Side-chain replacements in a minibinder against FliW

The binder covered a surface of the bacterial flagellar assembly factor FliW made up of largely hydrophobic strands, a short helical stretch and surrounding loops rich in aromatic and basic residues. All structures and binding effects described here came from prediction rather than measurement.

Target sequence: MVAFDTSRFGQVEVGEDRIIRFPAGLLGFPHLHRYVLIDYKDTPLRWLQAVDDPDVAFIVADPKSIAGDRTVTLGGDVVQSLRIEHEDDLAVLLILRVEGGKVIANLNGPLAINSSRMLGAQAVLDGA

Starting minibinder, 86 residues: SLEAAFEAFLREENFSEEEIEIFLENFRELEAMGAFDPNAKADDPDEVTPPLSEFEIMLVYIDNVMRENGLSRNYRAIFKFFDTLQ

Folding the sequences together gives this model.
């Protein structure tokens, strides 16, 4: 069990099998490598919470629930770095943010997670 | 109103007048920019506006305001408020 503080949810304790490692971190946070997904009620929103910084979390959602039929593609280097062995192991999440007074999801910076290895990376994509 | 309920909650939780004004000012800007408009569209073709409820939009927006203004110590109180809305 891993116990850590969060600004949003208080102290959280999870099994070590819930920890997702991002070896390169996320854009702007290359020093934070351990994350946990925290659900919120019956909403499509989840927080990708940094284990090592209580104040850092990203609001994420499944692209199928928020991007409609828009395609999210991953570069081959990202897929290789995650060591995906089976297609069903790949999970993709989009980060939500506020820009220009609107909640948006950016299709060019998805998070890719190998759910069997609990290994993640943030892709940087050229336009859709 | 949702704004009035949110203001009352902030005062009950002893947020400073400065903090309360940050939240209310941003809330009014959000409304003025059409954030609750179900037909809102992203300005960038590489972005989408997700089909979120008004509650979910407010949750994302408040999280953003707290992060941008260094109000992280107040997250627990704010999330407690959102728990009372449902």
């Amino acid at each position: 069990m891993v116990a850590f503080d969060t600004s949003r949810f208080g102290q959280v304790e999870v099994g070590e099998d819930r920890i997702i490692r991002f070896p390169a971190g996320l854009l702007g946070f290359p020093h934070l490598h351990r994350y946990v997904l925290i659900d919120y009620k019956d909403t499509p929103l989840r927080w990708l919470q940094a284990v090592d910084d209580p104040d850092v979390a990203f609001i994420v959602a499944d692209p199928k629930s928020i991007a409609g039929d828009r395609t999210v593609t991953l570069g081959g280097d990202v897929v290789q770095s995650l060591r995906i062995e089976h297609e069903d192991d790949l999970a993709v999440l989009l980060i939500l943010r506020v820009e220009g007074g609107k909640v948006i999801a950016n299709l060019n910076g998805p998070l890719a997670i190998n759910s069997s290895r609990m290994l993640g990376a943030q892709a940087v994509l050229d336009g859709a | 109103s949702l704004e009035a309920a949110f203001e009352a909650f902030l005062r009950e939780e002893n947020f400073s007048e400065e903090e309360i004004e940050i939240f209310l000012e941003n809330f009014r800007e959000l409304e003025a920019m059409g954030a609750f408009d179900p037909n809102a569209k992203a300005d960038d073709p590489d972005e989408v506006t997700p089909p979120l409820s008004e509650f979910e939009i407010m949750l994302v927006y408040i999280d953003n305001v707290m992060r941008e203004n260094g109000l992280s110590r107040n997250y627990r109180a704010i999330f407690k408020f959102f728990d009372t809305l449902q």

Each candidate was compared with its parent, the best design up to that point.

The first candidate carried R76E in helix 4, and its affinity was predicted to hold steady. Arg76 had rested against target Arg8, Phe9 and Gly10, whereas glutamate only grazed Arg8, suggesting that this packing mattered little. The parent was kept.

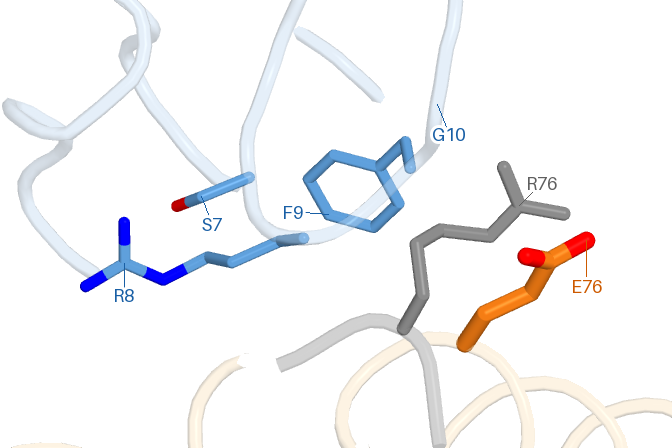
R76E, with the old side chain in gray, the new one in orange and target Ser7, Arg8, Phe9 and Gly10 in blue. Throughout, dashed lines are the polar contacts of just the one model drawn; a bond that most other predictions lack is treated as absent in the text.

Computationally, the binder carrying the loop replacement P51A bound comparably to the parent, which was retained. Alanine met target Ile66 as proline had. Nearby, binder Asp46 lost target Asn108 and moved its backbone hydrogen bond from Leu107 to Ala105, apparently an even exchange.

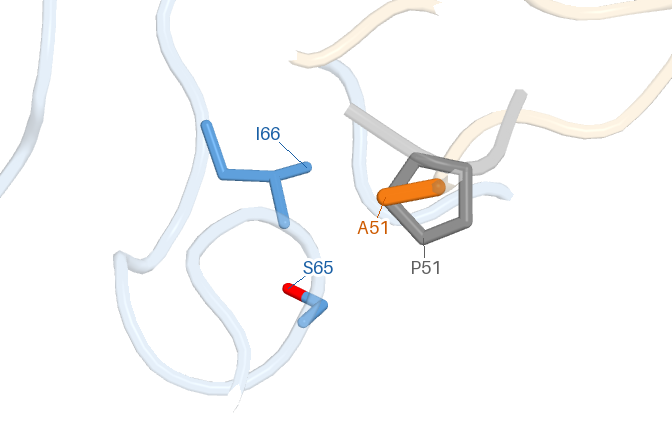
P51A beside target Ser65 and Ile66.

Where S72F was made, predicted affinity was preserved. The loop serine had scarcely reached target Ser7 and Asp55. Phenylalanine lay against Asp55, but a carboxylate offers an aromatic ring little, and the replacement was not adopted.

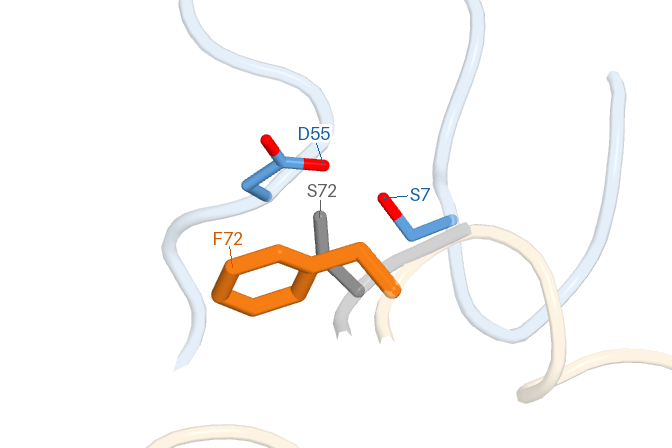
S72F near target Ser7 and Asp55.

With the loop replacement P50V, affinity was expected to stay level. Valine kept the contacts with target Ile66, Val103 and Ile104 and, having the amide hydrogen that proline lacks, added a backbone hydrogen bond to Val103. The bond brought no evident benefit, and proline stayed.

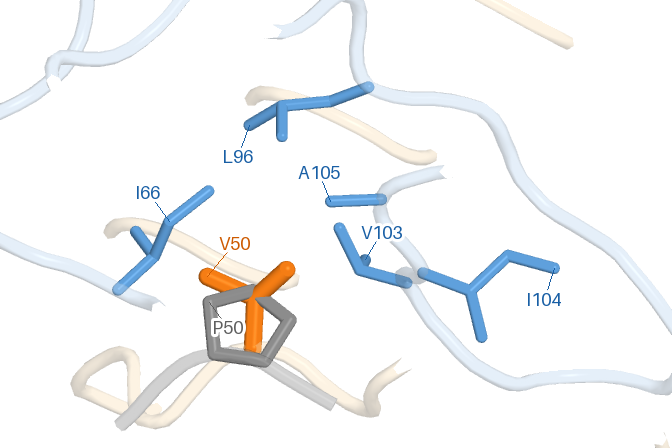
P50V among target Ile66, Val103 and Ile104.

In the calculations, D63E in helix 3 left binding on a par with the parent. Both acids formed a salt bridge with target Arg8 and a hydrogen bond to Trp47 while touching Ile59, so the site appeared to accept either length. Aspartate was retained.

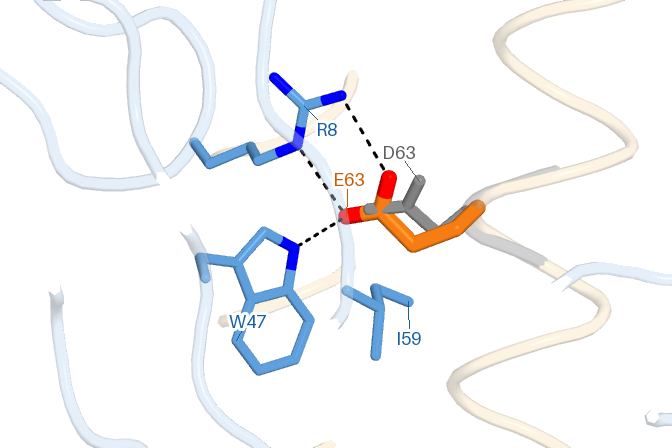
D63E with target Arg8, Trp47 and Ile59.

When F55E was made in helix 3, predicted affinity climbed. Phenylalanine had simply leaned on target Tyr40, whereas glutamate hydrogen-bonded to that tyrosine and formed a salt bridge with Lys41. Engaging the polar groups of this target loop probably explained the gain, although other contacts also shifted, with binder Leu52 reaching target Val103. This candidate became the parent.

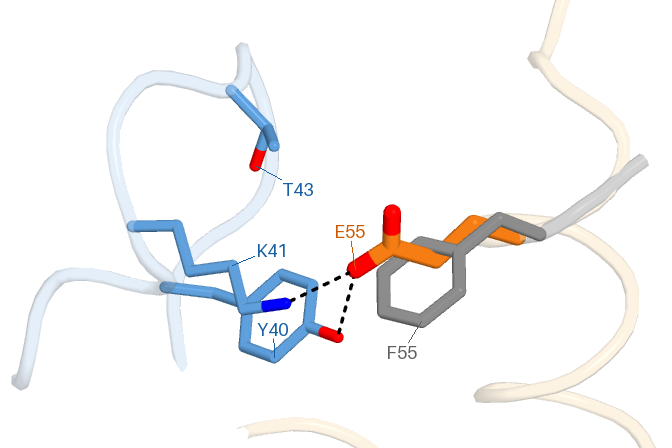
F55E facing target Tyr40, Lys41 and Thr43.

With L59M in helix 3, affinity was predicted to hold. Leucine had touched target Tyr40, Trp47 and Ile59. Methionine, also hydrophobic, kept the two aromatic partners but missed Ile59, and it was not carried forward.

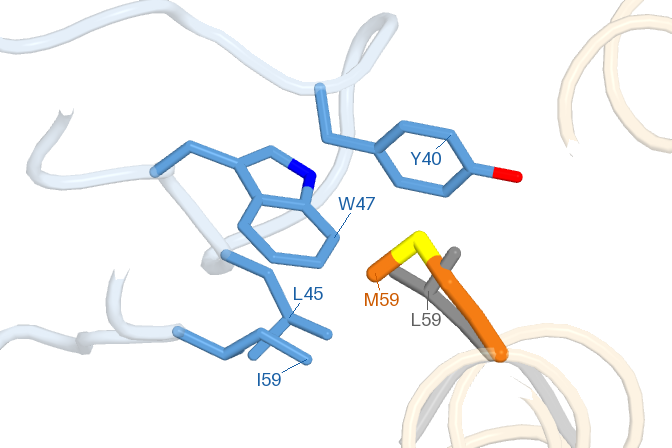
L59M among target Tyr40, Leu45, Trp47 and Ile59.

Computationally, the binder carrying E47R bound much like its parent. The loop glutamate had paired with target Arg97 while lying near the like-charged Glu99. Arginine paired with Glu99 instead and hydrogen-bonded to Asn106. The target thus seemed to offer a partner for either charge, and glutamate remained.

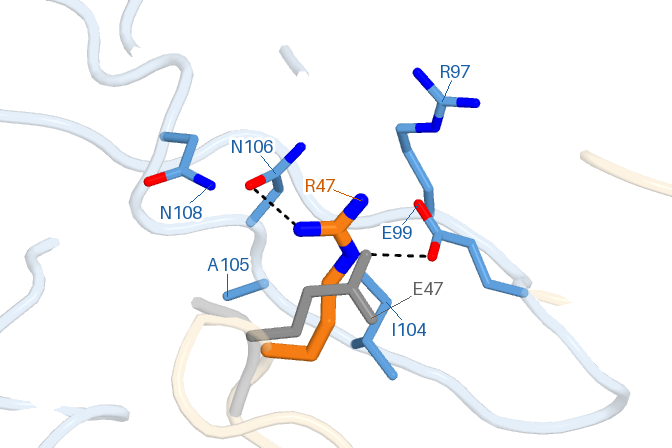
E47R near target Arg97, Glu99, Ile104 and Asn106.

Where M33E was made in helix 2, modelled affinity was essentially unchanged. Methionine had covered target Gly100 and Gly101, which glutamate only brushed, implying that this contact was peripheral. The parent was kept.

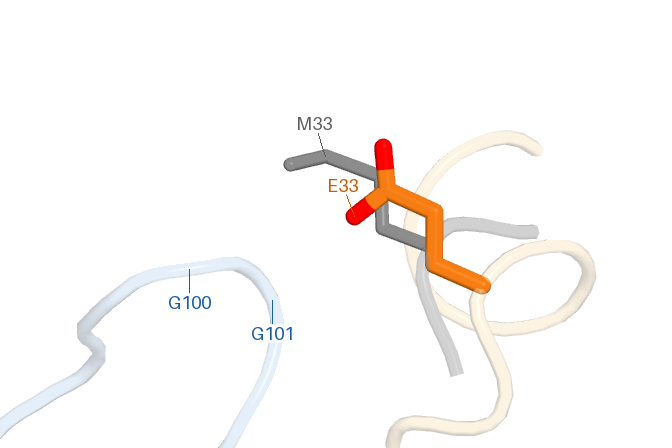
M33E beside target Gly100 and Gly101.

For the binder carrying S72N, affinity was expected to hold steady. Asparagine, like serine, made only glancing contact with target Ser7 and Asp55. Neither aromatic nor polar replacement had mattered at this edge position, and serine stayed.

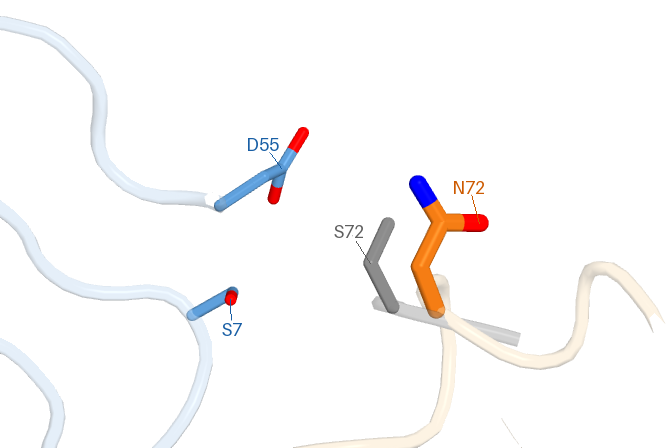
S72N near target Ser7 and Asp55.

The candidate combining T49V in the loop with F82L in helix 4 was computed to bind more favorably than the parent. Val49, like threonine, only skimmed the target strand around Val103. Phe82 had contacted target Tyr40 and made a backbone hydrogen bond to Lys41, while leucine hardly reached either. Elsewhere, binder Val60 gained target Leu96 and Arg97, binder Asp63 regained target Ile59, and binder Tyr61 loosened from target Val98, Gly101 and Val103. Helix 3 may have settled differently, but this comparison could not apportion the credit. Both replacements were carried forward.

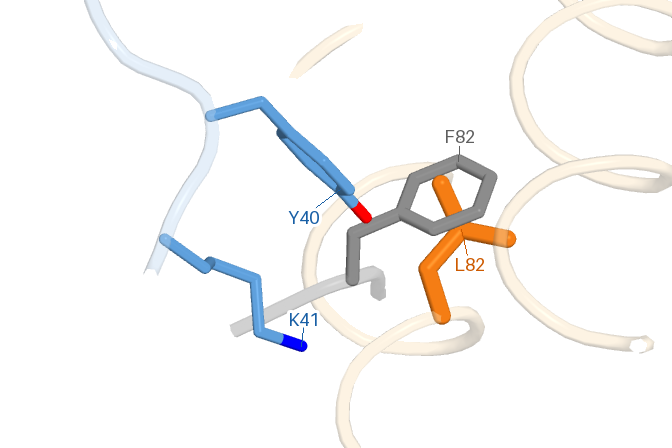
F82L beside target Tyr40 and Lys41.

Where L52D was made, predicted affinity slipped. The loop leucine had sat against target Val103, whereas aspartate found no stable partner, and binder Asp46 lost its hydrogen bonds to target Leu107 and Asn108. A charge beside this hydrophobic patch probably unsettled the loop. Leucine was retained.

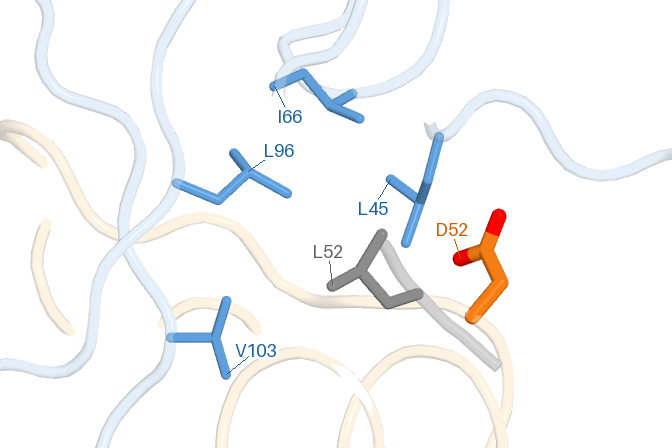
L52D near target Leu45, Ile66, Leu96 and Val103.

With the loop replacement D43Y, affinity was predicted to stay about the same. Tyrosine gave up a salt bridge with target Lys102 and made no lasting contact in return, so the ion pair appeared dispensable. The parent was unchanged.

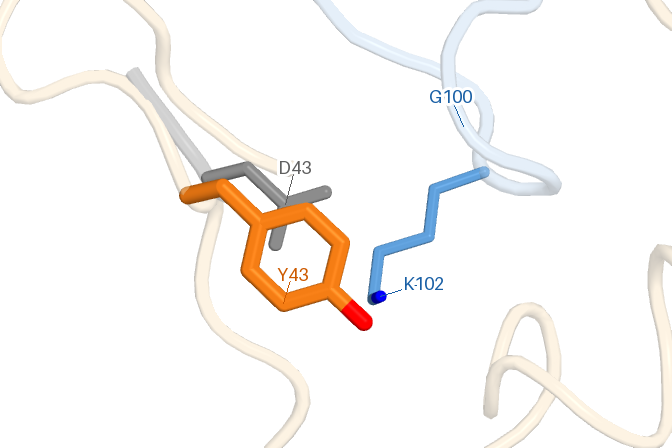
D43Y near target Gly100 and Lys102.

Computationally, the binder carrying the reversion L82F bound less favorably than the parent. Phenylalanine recovered its contacts with target Tyr40 and Lys41, but binder Asp83 lost its salt bridge to Lys41, and binder Phe79 and Asp63 parted from target Phe9 and Ile59, respectively. The larger ring may have displaced more useful interactions. Because Val49 was present in both designs, this comparison isolated a benefit of Leu82, which was kept.

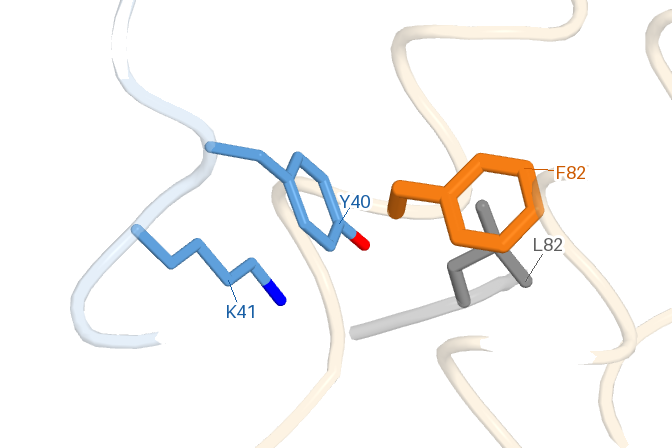
L82F beside target Tyr40 and Lys41.

When Y61F was made in helix 3, predicted affinity climbed sharply. Both rings only grazed target Val98, and the one new contact, between binder Phe79 and target Tyr40, did not explain so large a change. Possibly the tyrosine hydroxyl, no longer bonded to target Gly101 in this parent, had been costly to leave unpaired. This candidate became the parent.

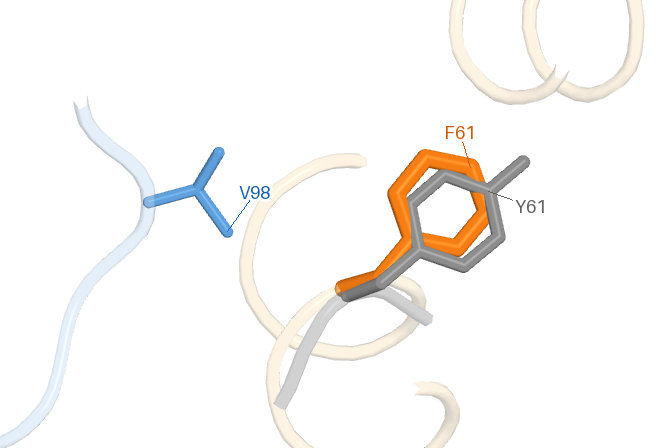
Y61F next to target Val98.

With L59M introduced into this newer parent, affinity was predicted to fall. Methionine kept target Tyr40, Trp47 and Ile59 and added Leu45, so the contacts did not account for the loss. The same replacement had been neutral earlier, which suggested that the intervening changes had made the site less tolerant of a longer, more flexible side chain. Leucine was retained.

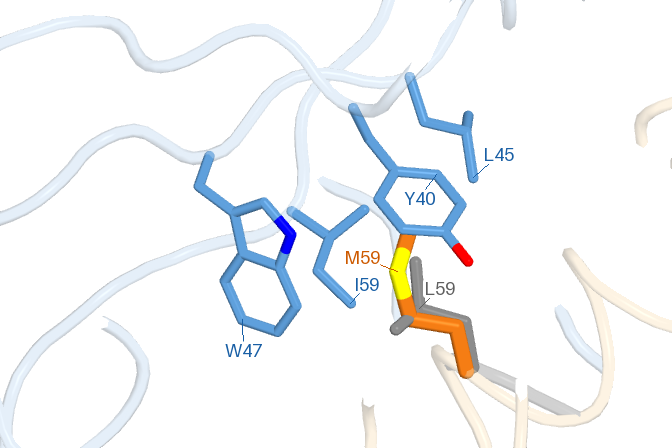
L59M with target Tyr40, Leu45, Trp47 and Ile59.

The best design overall carried T49V, F55E, Y61F and F82L. It was predicted to bind far better than the starting design, and its interface was modelled with confidence.

Final sequence: SLEAAFEAFLREENFSEEEIEIFLENFRELEAMGAFDPNAKADDPDEVVPPLSEEEIMLVFIDNVMRENGLSRNYRAIFKFLDTLQ

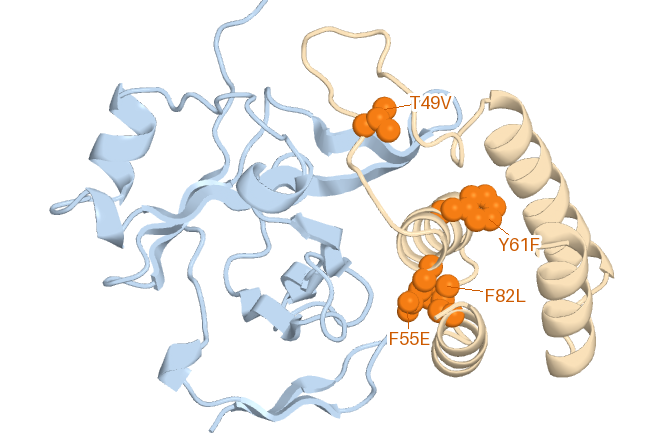
The whole final complex, with FliW in pale blue, the binder in pale orange and the side chains that differ from the start as orange spheres.

Taken together, the predictions favored a hydrophobic center bordered by acidic side chains. In the center, binder Leu59 and Phe79 lay against target Tyr40 and Trp47, and binder Val60 against target Ile59, Leu96 and Val103. At the border, binder Glu55 engaged target Tyr40 and Lys41, binder Asp83 also paired with Lys41, and either acid at binder position 63 served target Arg8. The binder loop added backbone hydrogen bonds from Asp46 and Val48, along with nonpolar contacts from positions 50 to 52 to target Ile66 and Val103.

The predictions preferred phenylalanine to tyrosine at binder position 61 by a large margin, and also preferred glutamate to phenylalanine at 55 and leucine to phenylalanine at 82. They argued against aspartate at 52 and, once the other replacements were present, methionine at 59. Positions 33, 43, 47, 72 and 76 tolerated the replacements tried, and additional contacts alone were an unreliable guide to predicted affinity.